# Questions to put to a binder for a sulfur carrier protein

One arginine stands out on this surface. It is the only positively charged residue in a site made mostly of greasy and uncharged polar side chains, and a single glutamate is its only acidic counterpart. What should a binder place opposite such a surface?

The target is the molybdopterin synthase sulfur carrier subunit from Planctomycetota, a small protein that carries sulfur for building the molybdenum cofactor. The binder is a minibinder of 85 residues. Every structure here is computed, and every change in binding is a model's forecast, not a laboratory observation.

The target sequence: MKLTLEWMSQLRVAAGTALQVLDCPDGVHLTEALEQAIAELPDDRSEALRPLVLVDGRRVSALLVALDGVQVLTDGNPELRPGSTLVLSSPIAGG

The starting binder sequence: PDMYTVVDPEGFLKLMYDRIDNMIIALIKTGPGQWPFIRAKFDRGPEEVLEELVRKVRENIPPGIAREAIRKLRKYFPLLIELIQ

Modelled complex:
Amino acid sequence: MKLTLEWMSQLRVAAGTALQVLDCPDGVHLTEALEQAIAELPDDRSEALRPLVLVDGRRVSALLVALDGVQVLTDGNPELRPGSTLVLSSPIAGG
Amino acid sequence: PDMYTVVDPEGFLKLMYDRIDNMIIALIKTGPGQWPFIRAKFDRGPEEVLEELVRKVRENIPPGIAREAIRKLRKYFPLLIELIQ
Repeated sequence: MKLTLEWMSQLRVAAGTALQVLDCPDGVHLTEALEQAIAELPDDRSEALRPLVLVDGRRVSALLVALDGVQVLTDGNPELRPGSTLVLSSPIAGG
Repeated sequence: PDMYTVVDPEGFLKLMYDRIDNMIIALIKTGPGQWPFIRAKFDRGPEEVLEELVRKVRENIPPGIAREAIRKLRKYFPLLIELIQ
């Protein structure tokens, strides 16, 4: 299934791109899609981005996630639907 | 700071300014676990940006909630602008 990810703010800088289109297995959850998106980037971008997004397979608590225009609360890990859009931002001062 | 935040004390509105993307972000509570995510680029005067946010609330937030959301947005947006400047 196809997903669109938009990286905002510090995440855009780390990712080196504002947008990614992913082709994920049907039934993936948010954290699995994030892992795939990070892994698809060049190694140096992936290394910079990963600690801002995921720790121990869980999203970083400060990570702002909007799924189809609605915030996914910090402990949310929904199953994604085809054609979904994710918007991701990290309001981190200094790191 | 890269991000500035103003929070409605009643817990129904969170306004943020993202300095890196020059973006105003509004999260508006419409129900349990339901927080529509509204954005506007801060590439015009504050008044024009506020009116874009108000328009987006009307378009994307249920009418029963939108009136109060707009009232809070108008109340707290100037506080956010003061923090940025």

The arginine is the target's R12, and the glutamate is its E6. In the starting model, the binder's D21 forms a salt bridge with R12, and the binder's R39 forms one with E6. Between them, binder strands 3 and 4 cover a greasy stretch that includes the target's M8, L64, A66 and V87. Each candidate below is compared with the parent sequence, meaning the best design so far.

1. Is I20→L/L27→E/F37→V likely to strengthen binding? No, it is predicted to weaken it greatly, and the parent sequence stays. In the parent, I20 lies in a loop against the target's S9 and Q10. L27, on strand 3, touches L64 and Q71. F37, on strand 4, fills in against L64, A66 and V87, while its backbone pairs with G69. The model finds no placement of this candidate that it trusts, so the new contacts are unknown. One plausible reason is that the swap at 27 sets a negative charge beside greasy L64, though three swaps came together and none can be singled out.

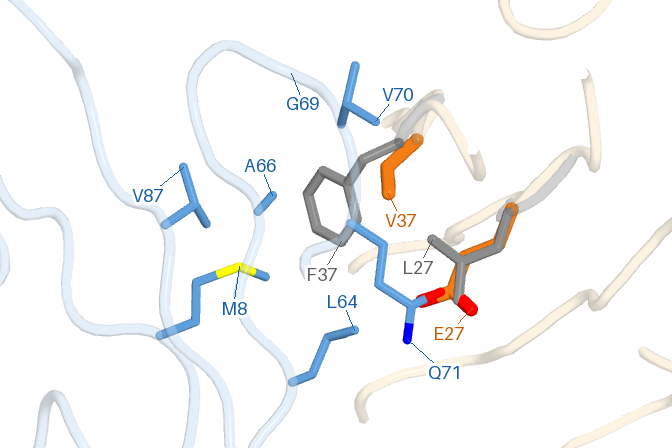
The swaps F37→V and L27→E laid onto the earlier design's pose, with the old side chains in gray, the new ones in orange and target residues including L64, A66, Q71 and V87 in blue. The close-ups each come from a single predicted structure, whose polar contacts are dashed; the text counts only contacts that most of the models share.

2. What is the best estimate for D21→E/L27→V: does it strengthen, weaken or preserve binding? It weakens it, by a large predicted margin, so nothing is carried forward. D21 sits in a loop, where its side chain bonds to the backbone of the target's S9, pairs with R12 and touches M8. Glutamate keeps the charge but is longer, so perhaps charge alone does not satisfy this spot. L27→V also trims a greasy side chain near L64. With no reliable pose, the two effects cannot be separated.

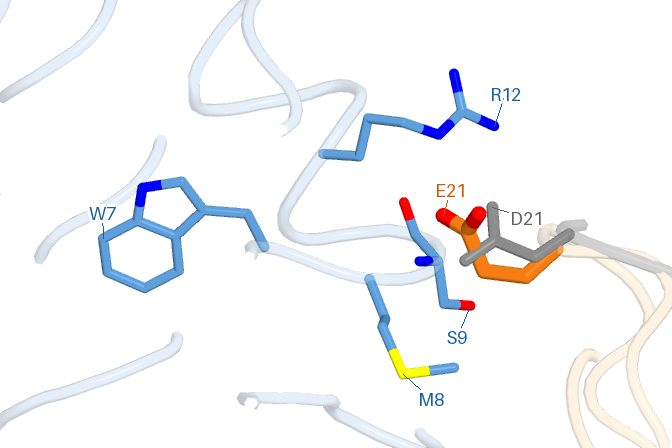
The swap D21→E laid onto the earlier design's pose, with the target's M8, S9 and R12 among the residues drawn.

3. What consequence does D18→S/D21→E have for binding? Binding becomes much weaker in the model's forecast, and the parent sequence is kept. D18, at strand 2, hydrogen-bonds to the target's S9 and rests against it. D21 is the partner of R12 described above. Serine is still polar but carries no charge and is shorter, so it may reach S9 less well. That is an inference, because the candidate's docked position is not dependable and D21→E came along with it.

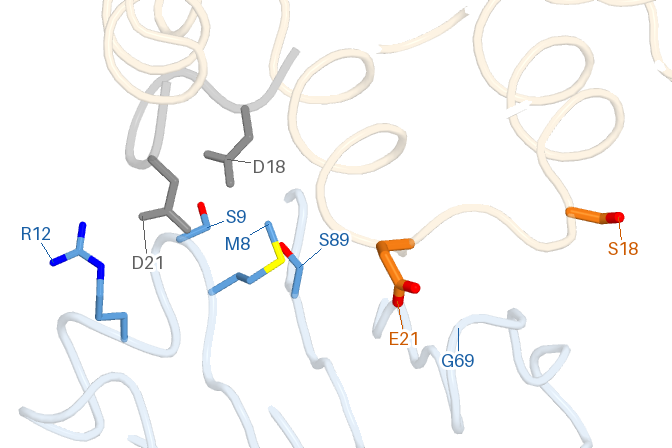
The swaps D21→E and D18→S laid onto the earlier design's pose, near the target's S9, R12 and S89.

4. Does D2→N/V7→E/E68→K impair binding? Yes, the prediction is a severe loss, and these swaps are dropped. D2, in a loop near the start of the chain, hydrogen-bonds to the target's Q10. V7 on strand 1 and E68 on helix 2 have no steady contact with the target. Asparagine can still hydrogen-bond, though it lacks aspartate's charge. The parent's contacts therefore do not account for so large a drop, and the model offers no trustworthy pose to fill the gap.

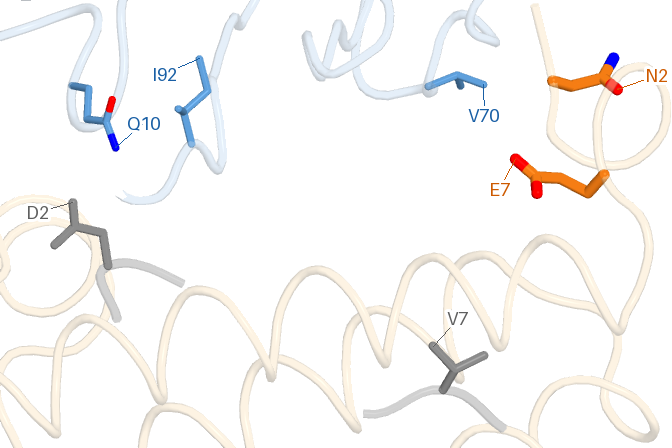
The swaps D2→N and V7→E laid onto the earlier design's pose, with the target's Q10, V70 and I92 drawn.

5. How does the I20→R/M23→H/I25→M variant compare with the parent sequence in predicted affinity? It falls far short, and the parent remains in place. I20 lies against the target's S9 and Q10, while M23 and I25, both on strand 3, touch M8. Arginine at 20 would bring a positive charge into the neighborhood of the target's R12, and like charges repel, which may be part of the trouble. The candidate's own contacts cannot be read with confidence, and the other two swaps may matter as well.

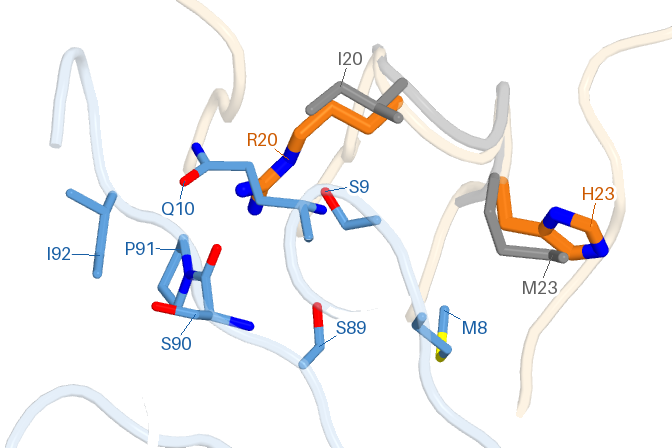
The swaps I20→R and M23→H laid onto the earlier design's pose, around the target's M8, S9 and Q10.

6. Is D2→L/I20→F/L27→K likely to strengthen binding? No, it is expected to weaken it greatly, so the parent sequence goes on unchanged. Leucine at 2 has no polar group to replace the aspartate's hydrogen bond to the target's Q10. Phenylalanine at 20 is bulkier than the isoleucine that meets S9 and Q10. Lysine at 27 puts a charge where leucine touched L64 and Q71. The lost polar group at 2 is a reasonable suspect, but only one of three, and the model settles on no clear arrangement.

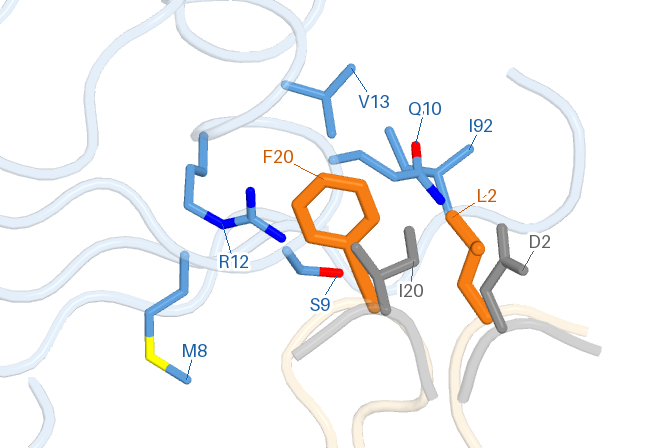
The swaps I20→F and D2→L laid onto the earlier design's pose, with the target's Q10, R12 and V13 among the residues drawn.

7. Would I20→V/I25→T/R39→D strengthen, weaken or preserve binding? It weakens it, by this estimate, and heavily; the parent sequence stands. R39, on strand 4, forms the salt bridge with the target's E6 and also lies along M8. Aspartate there would face E6 with a matching negative charge, so repulsion is a likely contributor. I20→V and I25→T also shorten or soften greasy contacts with S9, Q10 and M8. No dependable pose shows how the shares divide.

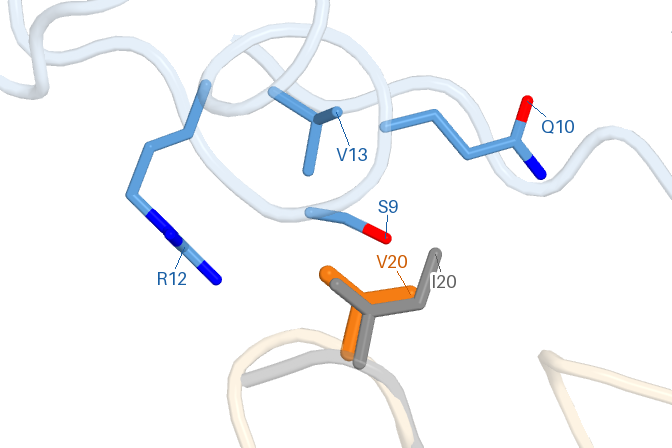
The swap I20→V laid onto the earlier design's pose, with the target's S9, Q10, R12 and V13 drawn.

8. What consequence does M3→F/D18→I/F37→N have for binding? Binding is predicted to become much weaker, and none of the three swaps is kept. M3, on strand 1, rests against the target's P91; D18 bonds to S9; F37 covers L64, A66 and V87. Asparagine is polar and smaller than phenylalanine, so it probably suits that greasy patch poorly. Isoleucine at 18 also gives up the side-chain hydrogen bond. The candidate's placement is too uncertain to apportion the loss.

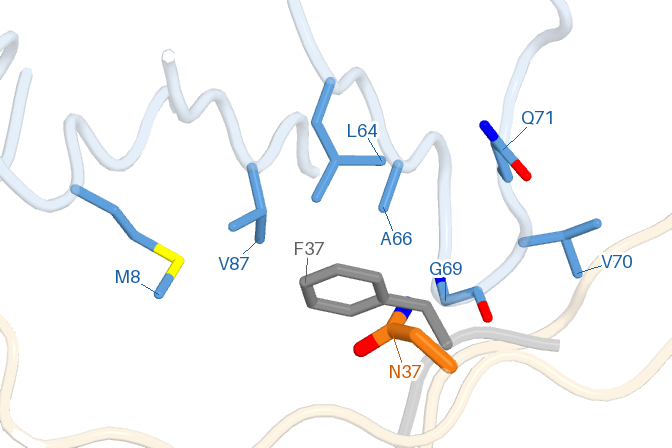
The swap F37→N laid onto the earlier design's pose, beside the target's L64, A66 and V87.

9. Does P36→K/I70→E impair binding? No, it is predicted to improve it by a large margin, and this candidate becomes the parent sequence. P36, on strand 4, had only slight contact with the target's G69 and V70. K36 lies against V70 and hydrogen-bonds to Q71, perhaps because lysine joins a long greasy chain to a polar end. The neighboring backbone pairing also shifts by one target residue: W35 moves from Q71 to V72, and F37 leaves G69. I70, on helix 2, touches nothing on the target before or after, but its share was not tested separately.

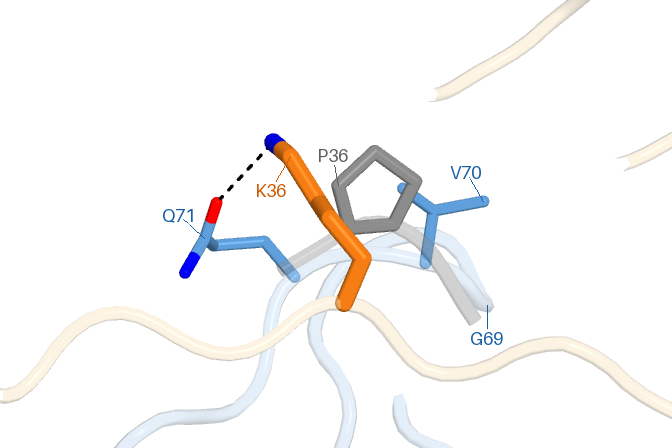
The swap P36→K on strand 4, with the target's G69, V70 and Q71 drawn.

10. How does the I20→E/G33→S variant compare with the new parent in predicted affinity? It falls short, by a plain margin, and is set aside. E20 gains a salt bridge with the target's R12 and touches V13, but the contact with Q10 and the backbone hydrogen bond to R12 are gone. S33, in a loop, loses the backbone hydrogen bond that G33 made to T74. R12 already has D21 as an acidic partner, so a second acid may add little. Either swap could be behind the loss.

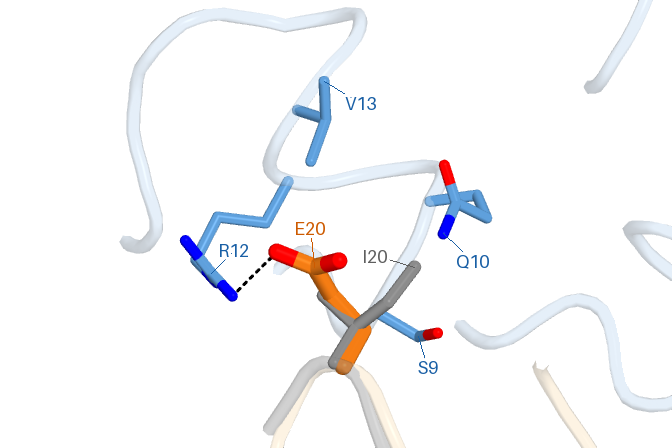
The swap I20→E beside the target's S9, Q10, R12 and V13.

11. Is M23→K/K36→Q/F37→L likely to strengthen binding? No, it probably weakens it greatly, so the parent sequence is unchanged. K23 gains a salt bridge with the target's E6. Against that, Q36 loses the hydrogen bond to Q71 and most of its hold on V70, and L37 no longer reaches M8 or L64. The backbone bond from W35 to Q71 disappears too. Leucine is greasy but smaller than phenylalanine, which may explain the thinner cover at 37, though not necessarily the whole result.

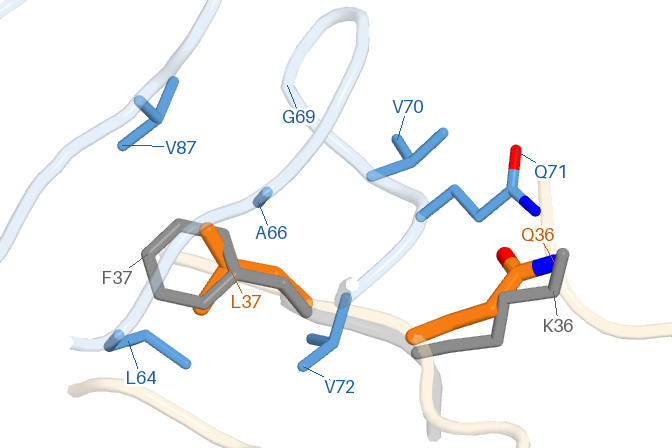
The swaps F37→L and K36→Q, with the target's L64, V70, Q71 and V87 among the residues drawn.

12. Would M3→I/D18→S strengthen, weaken or preserve binding? It weakens it, by this estimate, to a plain degree, and the parent sequence is retained. I3 leaves P91 and only grazes S9. S18 no longer hydrogen-bonds to S9, as might be expected of a shorter, uncharged side chain. K36 also loses its contact with V70. New contacts from I20 to V13, and from D21 and M23 to M8, do not make up the difference in the forecast.

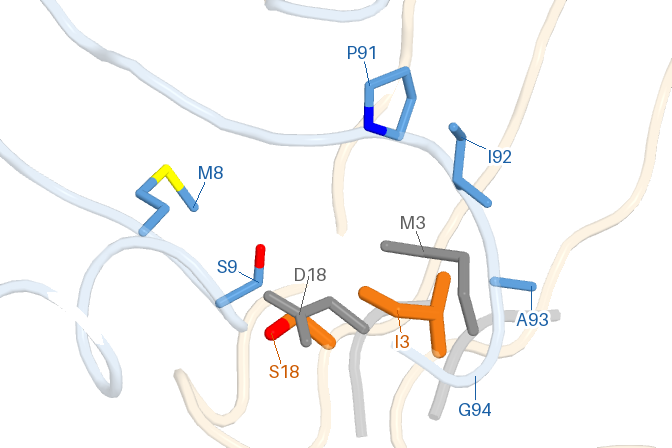
The swaps M3→I and D18→S, with the target's S9, P91 and G94 among the residues drawn.

13. What consequence does W35→R/F37→Y have for binding? Binding is forecast to become weaker, clearly but not drastically, and the parent sequence holds. R35 keeps its predecessor's contacts, including the backbone bonds to Q71 and V72. Y37 keeps L64, A66, V70 and V87 but loses M8. Tyrosine adds a polar hydroxyl to the ring, which may be unwelcome in so greasy a place. The listed contacts change little, so they explain the drop only in part.

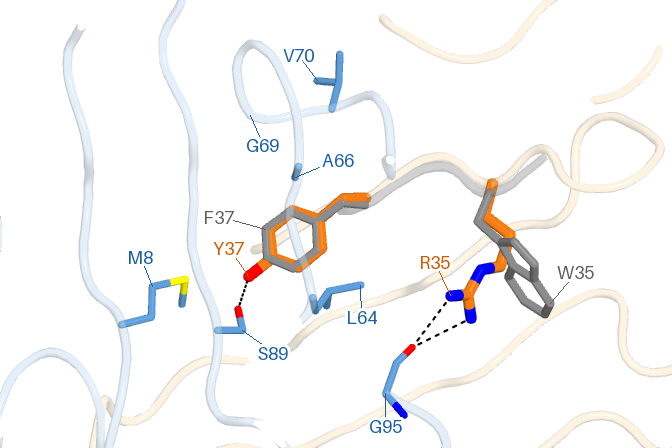
The swaps F37→Y and W35→R, with the target's M8, L64, A66 and V70 among the residues drawn.

14. Does D2→S/M3→L/R39→K impair binding? Yes, the model predicts a plain loss, and the parent sequence is not replaced. S2 gives up the hydrogen bond to Q10, while L3 still rests against P91. K39 keeps the salt bridge with E6 and the contact with M8 but loses V87. K36 also loses V70, while D21 gains contact with S9. Serine's shorter reach at 2 is one possible cause; the swap at 39 is another.

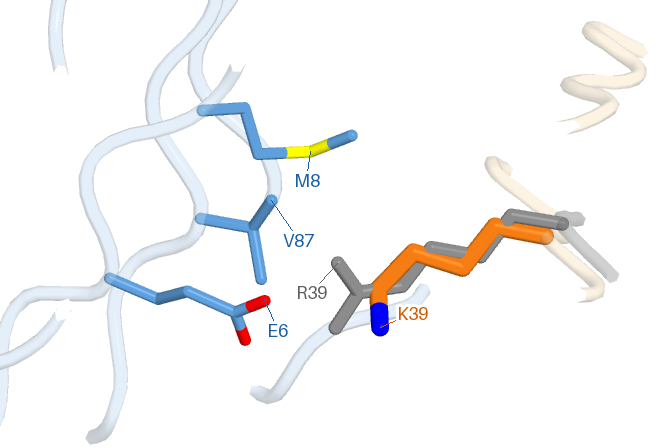
The swap R39→K beside the target's E6, M8 and V87.

15. How does the M3→V/Q34→D/E68→R variant compare with the parent sequence in predicted affinity? It outperforms it by a plain margin and becomes the new parent. On strand 4, Q34 hardly met the target's Q71, whereas D34 hydrogen-bonds to it. V3 is smaller than methionine and makes only light contact with P91 and G94. R68, on helix 2, touches nothing on the target, as before, and D21 gains contact with S9. The new polar bond at 34 is the likeliest help, but it was not tested alone.

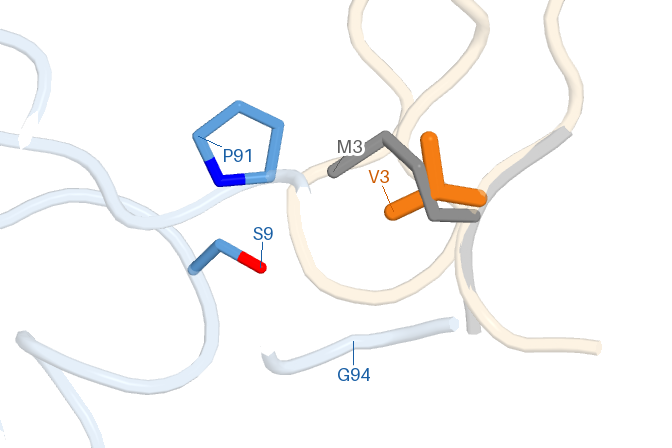
The swap M3→V, with the target's S9, P91 and G94 drawn.

16. Is D18→E/K36→L likely to strengthen binding? No, it probably weakens it, by a plain margin, and the parent sequence stays. E18 actually gains, bonding to both S9 and S89. L36 still lies against V70, but its side chain has no polar group for Q71, so that hydrogen bond goes. The bonds to Q71 from D34 and from the backbone of W35 vanish as well, and F37 loses M8. The losses gather around Q71, which points toward position 36 without proving it.

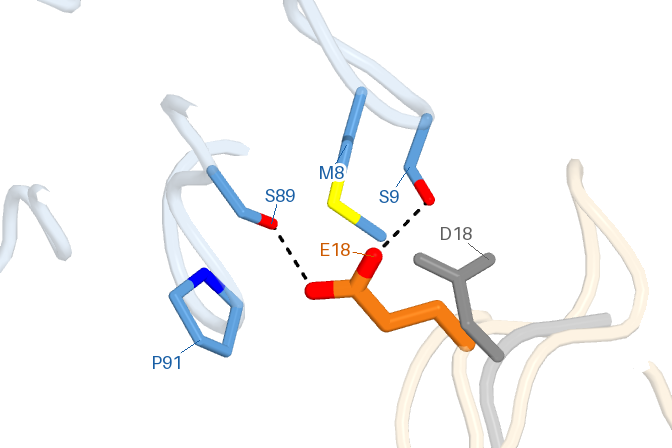
The swap D18→E, with the target's S9 and S89 among the residues drawn.

17. Would K36→A/F37→M strengthen, weaken or preserve binding? It weakens it, by this estimate, and by a large margin, so the parent sequence is kept. A36 is left with only faint contact with V70 and V72, and its short side chain cannot replace lysine's hydrogen bond to Q71. M37 keeps A66 and V87 but gives up M8, L64 and V70. D34 and the backbone of W35 lose their bonds to Q71 too. Both swaps thin the same strand, so the blame may be shared.

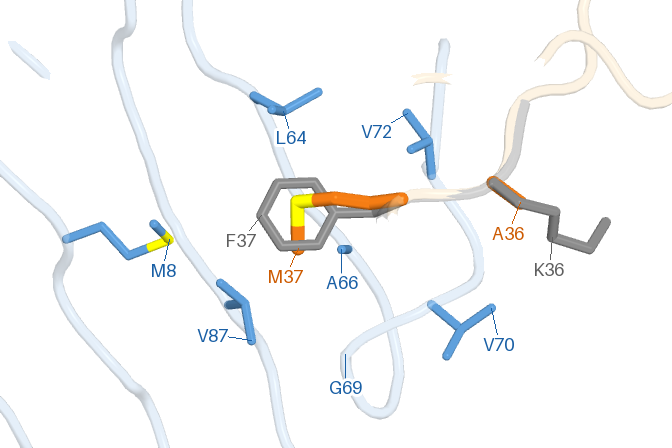
The swaps F37→M and K36→A, with the target's M8, L64, V70 and V87 among the residues drawn.

The overall best is the candidate from paragraph 15, which carries P36→K/I70→E and M3→V/Q34→D/E68→R together. It is predicted to bind far better than the starting design, with a confidently modeled interface.

The final binder sequence: PDVYTVVDPEGFLKLMYDRIDNMIIALIKTGPGDWKFIRAKFDRGPEEVLEELVRKVRENIPPGIARRAERKLRKYFPLLIELIQ

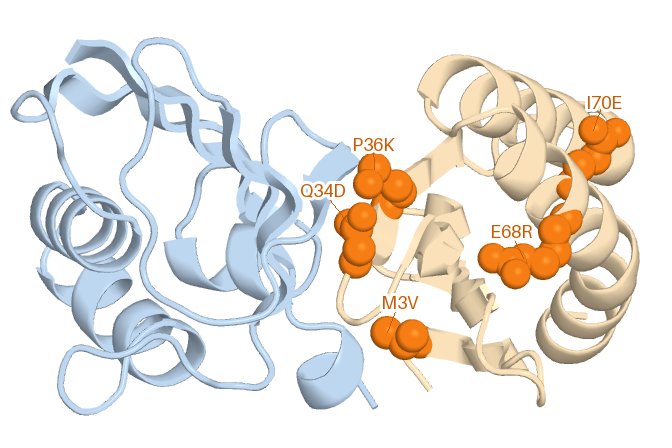
The whole final complex, with the target in pale blue, the binder in pale orange and the side chains that differ from the start shown as orange spheres.

What, then, does this target want from a binder? The predictions favor a strand 4 that meets it along its whole length. Position 37 favors phenylalanine against M8, L64, A66, V70 and V87; valine, leucine, methionine, tyrosine and asparagine all appeared in losing candidates. Position 36 favors lysine, which touches V70 and bonds to Q71. Glutamine, leucine and alanine there each came with the loss of that bond and of W35's backbone bond to Q71. Aspartate at 34 looks helpful for the same glutamine.

Charges should be matched. Position 21 favors aspartate for R12 and S9, and the longer glutamate fared badly both times. Position 39 favors arginine for E6: aspartate came with a large loss, lysine with a plain one. Position 18 favors aspartate near S9, although glutamate made more contacts in a losing candidate.

Greasy side chains are favored at 20 and 27. Isoleucine at 20 and leucine at 27 outlasted every replacement tried, charged or greasy, so size probably matters as well as polarity. Position 3 is less settled: valine came with a gain, while isoleucine, leucine and phenylalanine came with losses. Aspartate at 2 was never bettered, but it is not among the final design's main contacts.

The swaps to avoid are those that put a like charge near R12 or E6, trim the ring at 37, or strip the polar reach from 36. Because swaps were always tried in company, each of these lessons is a well-supported lean, not a proof.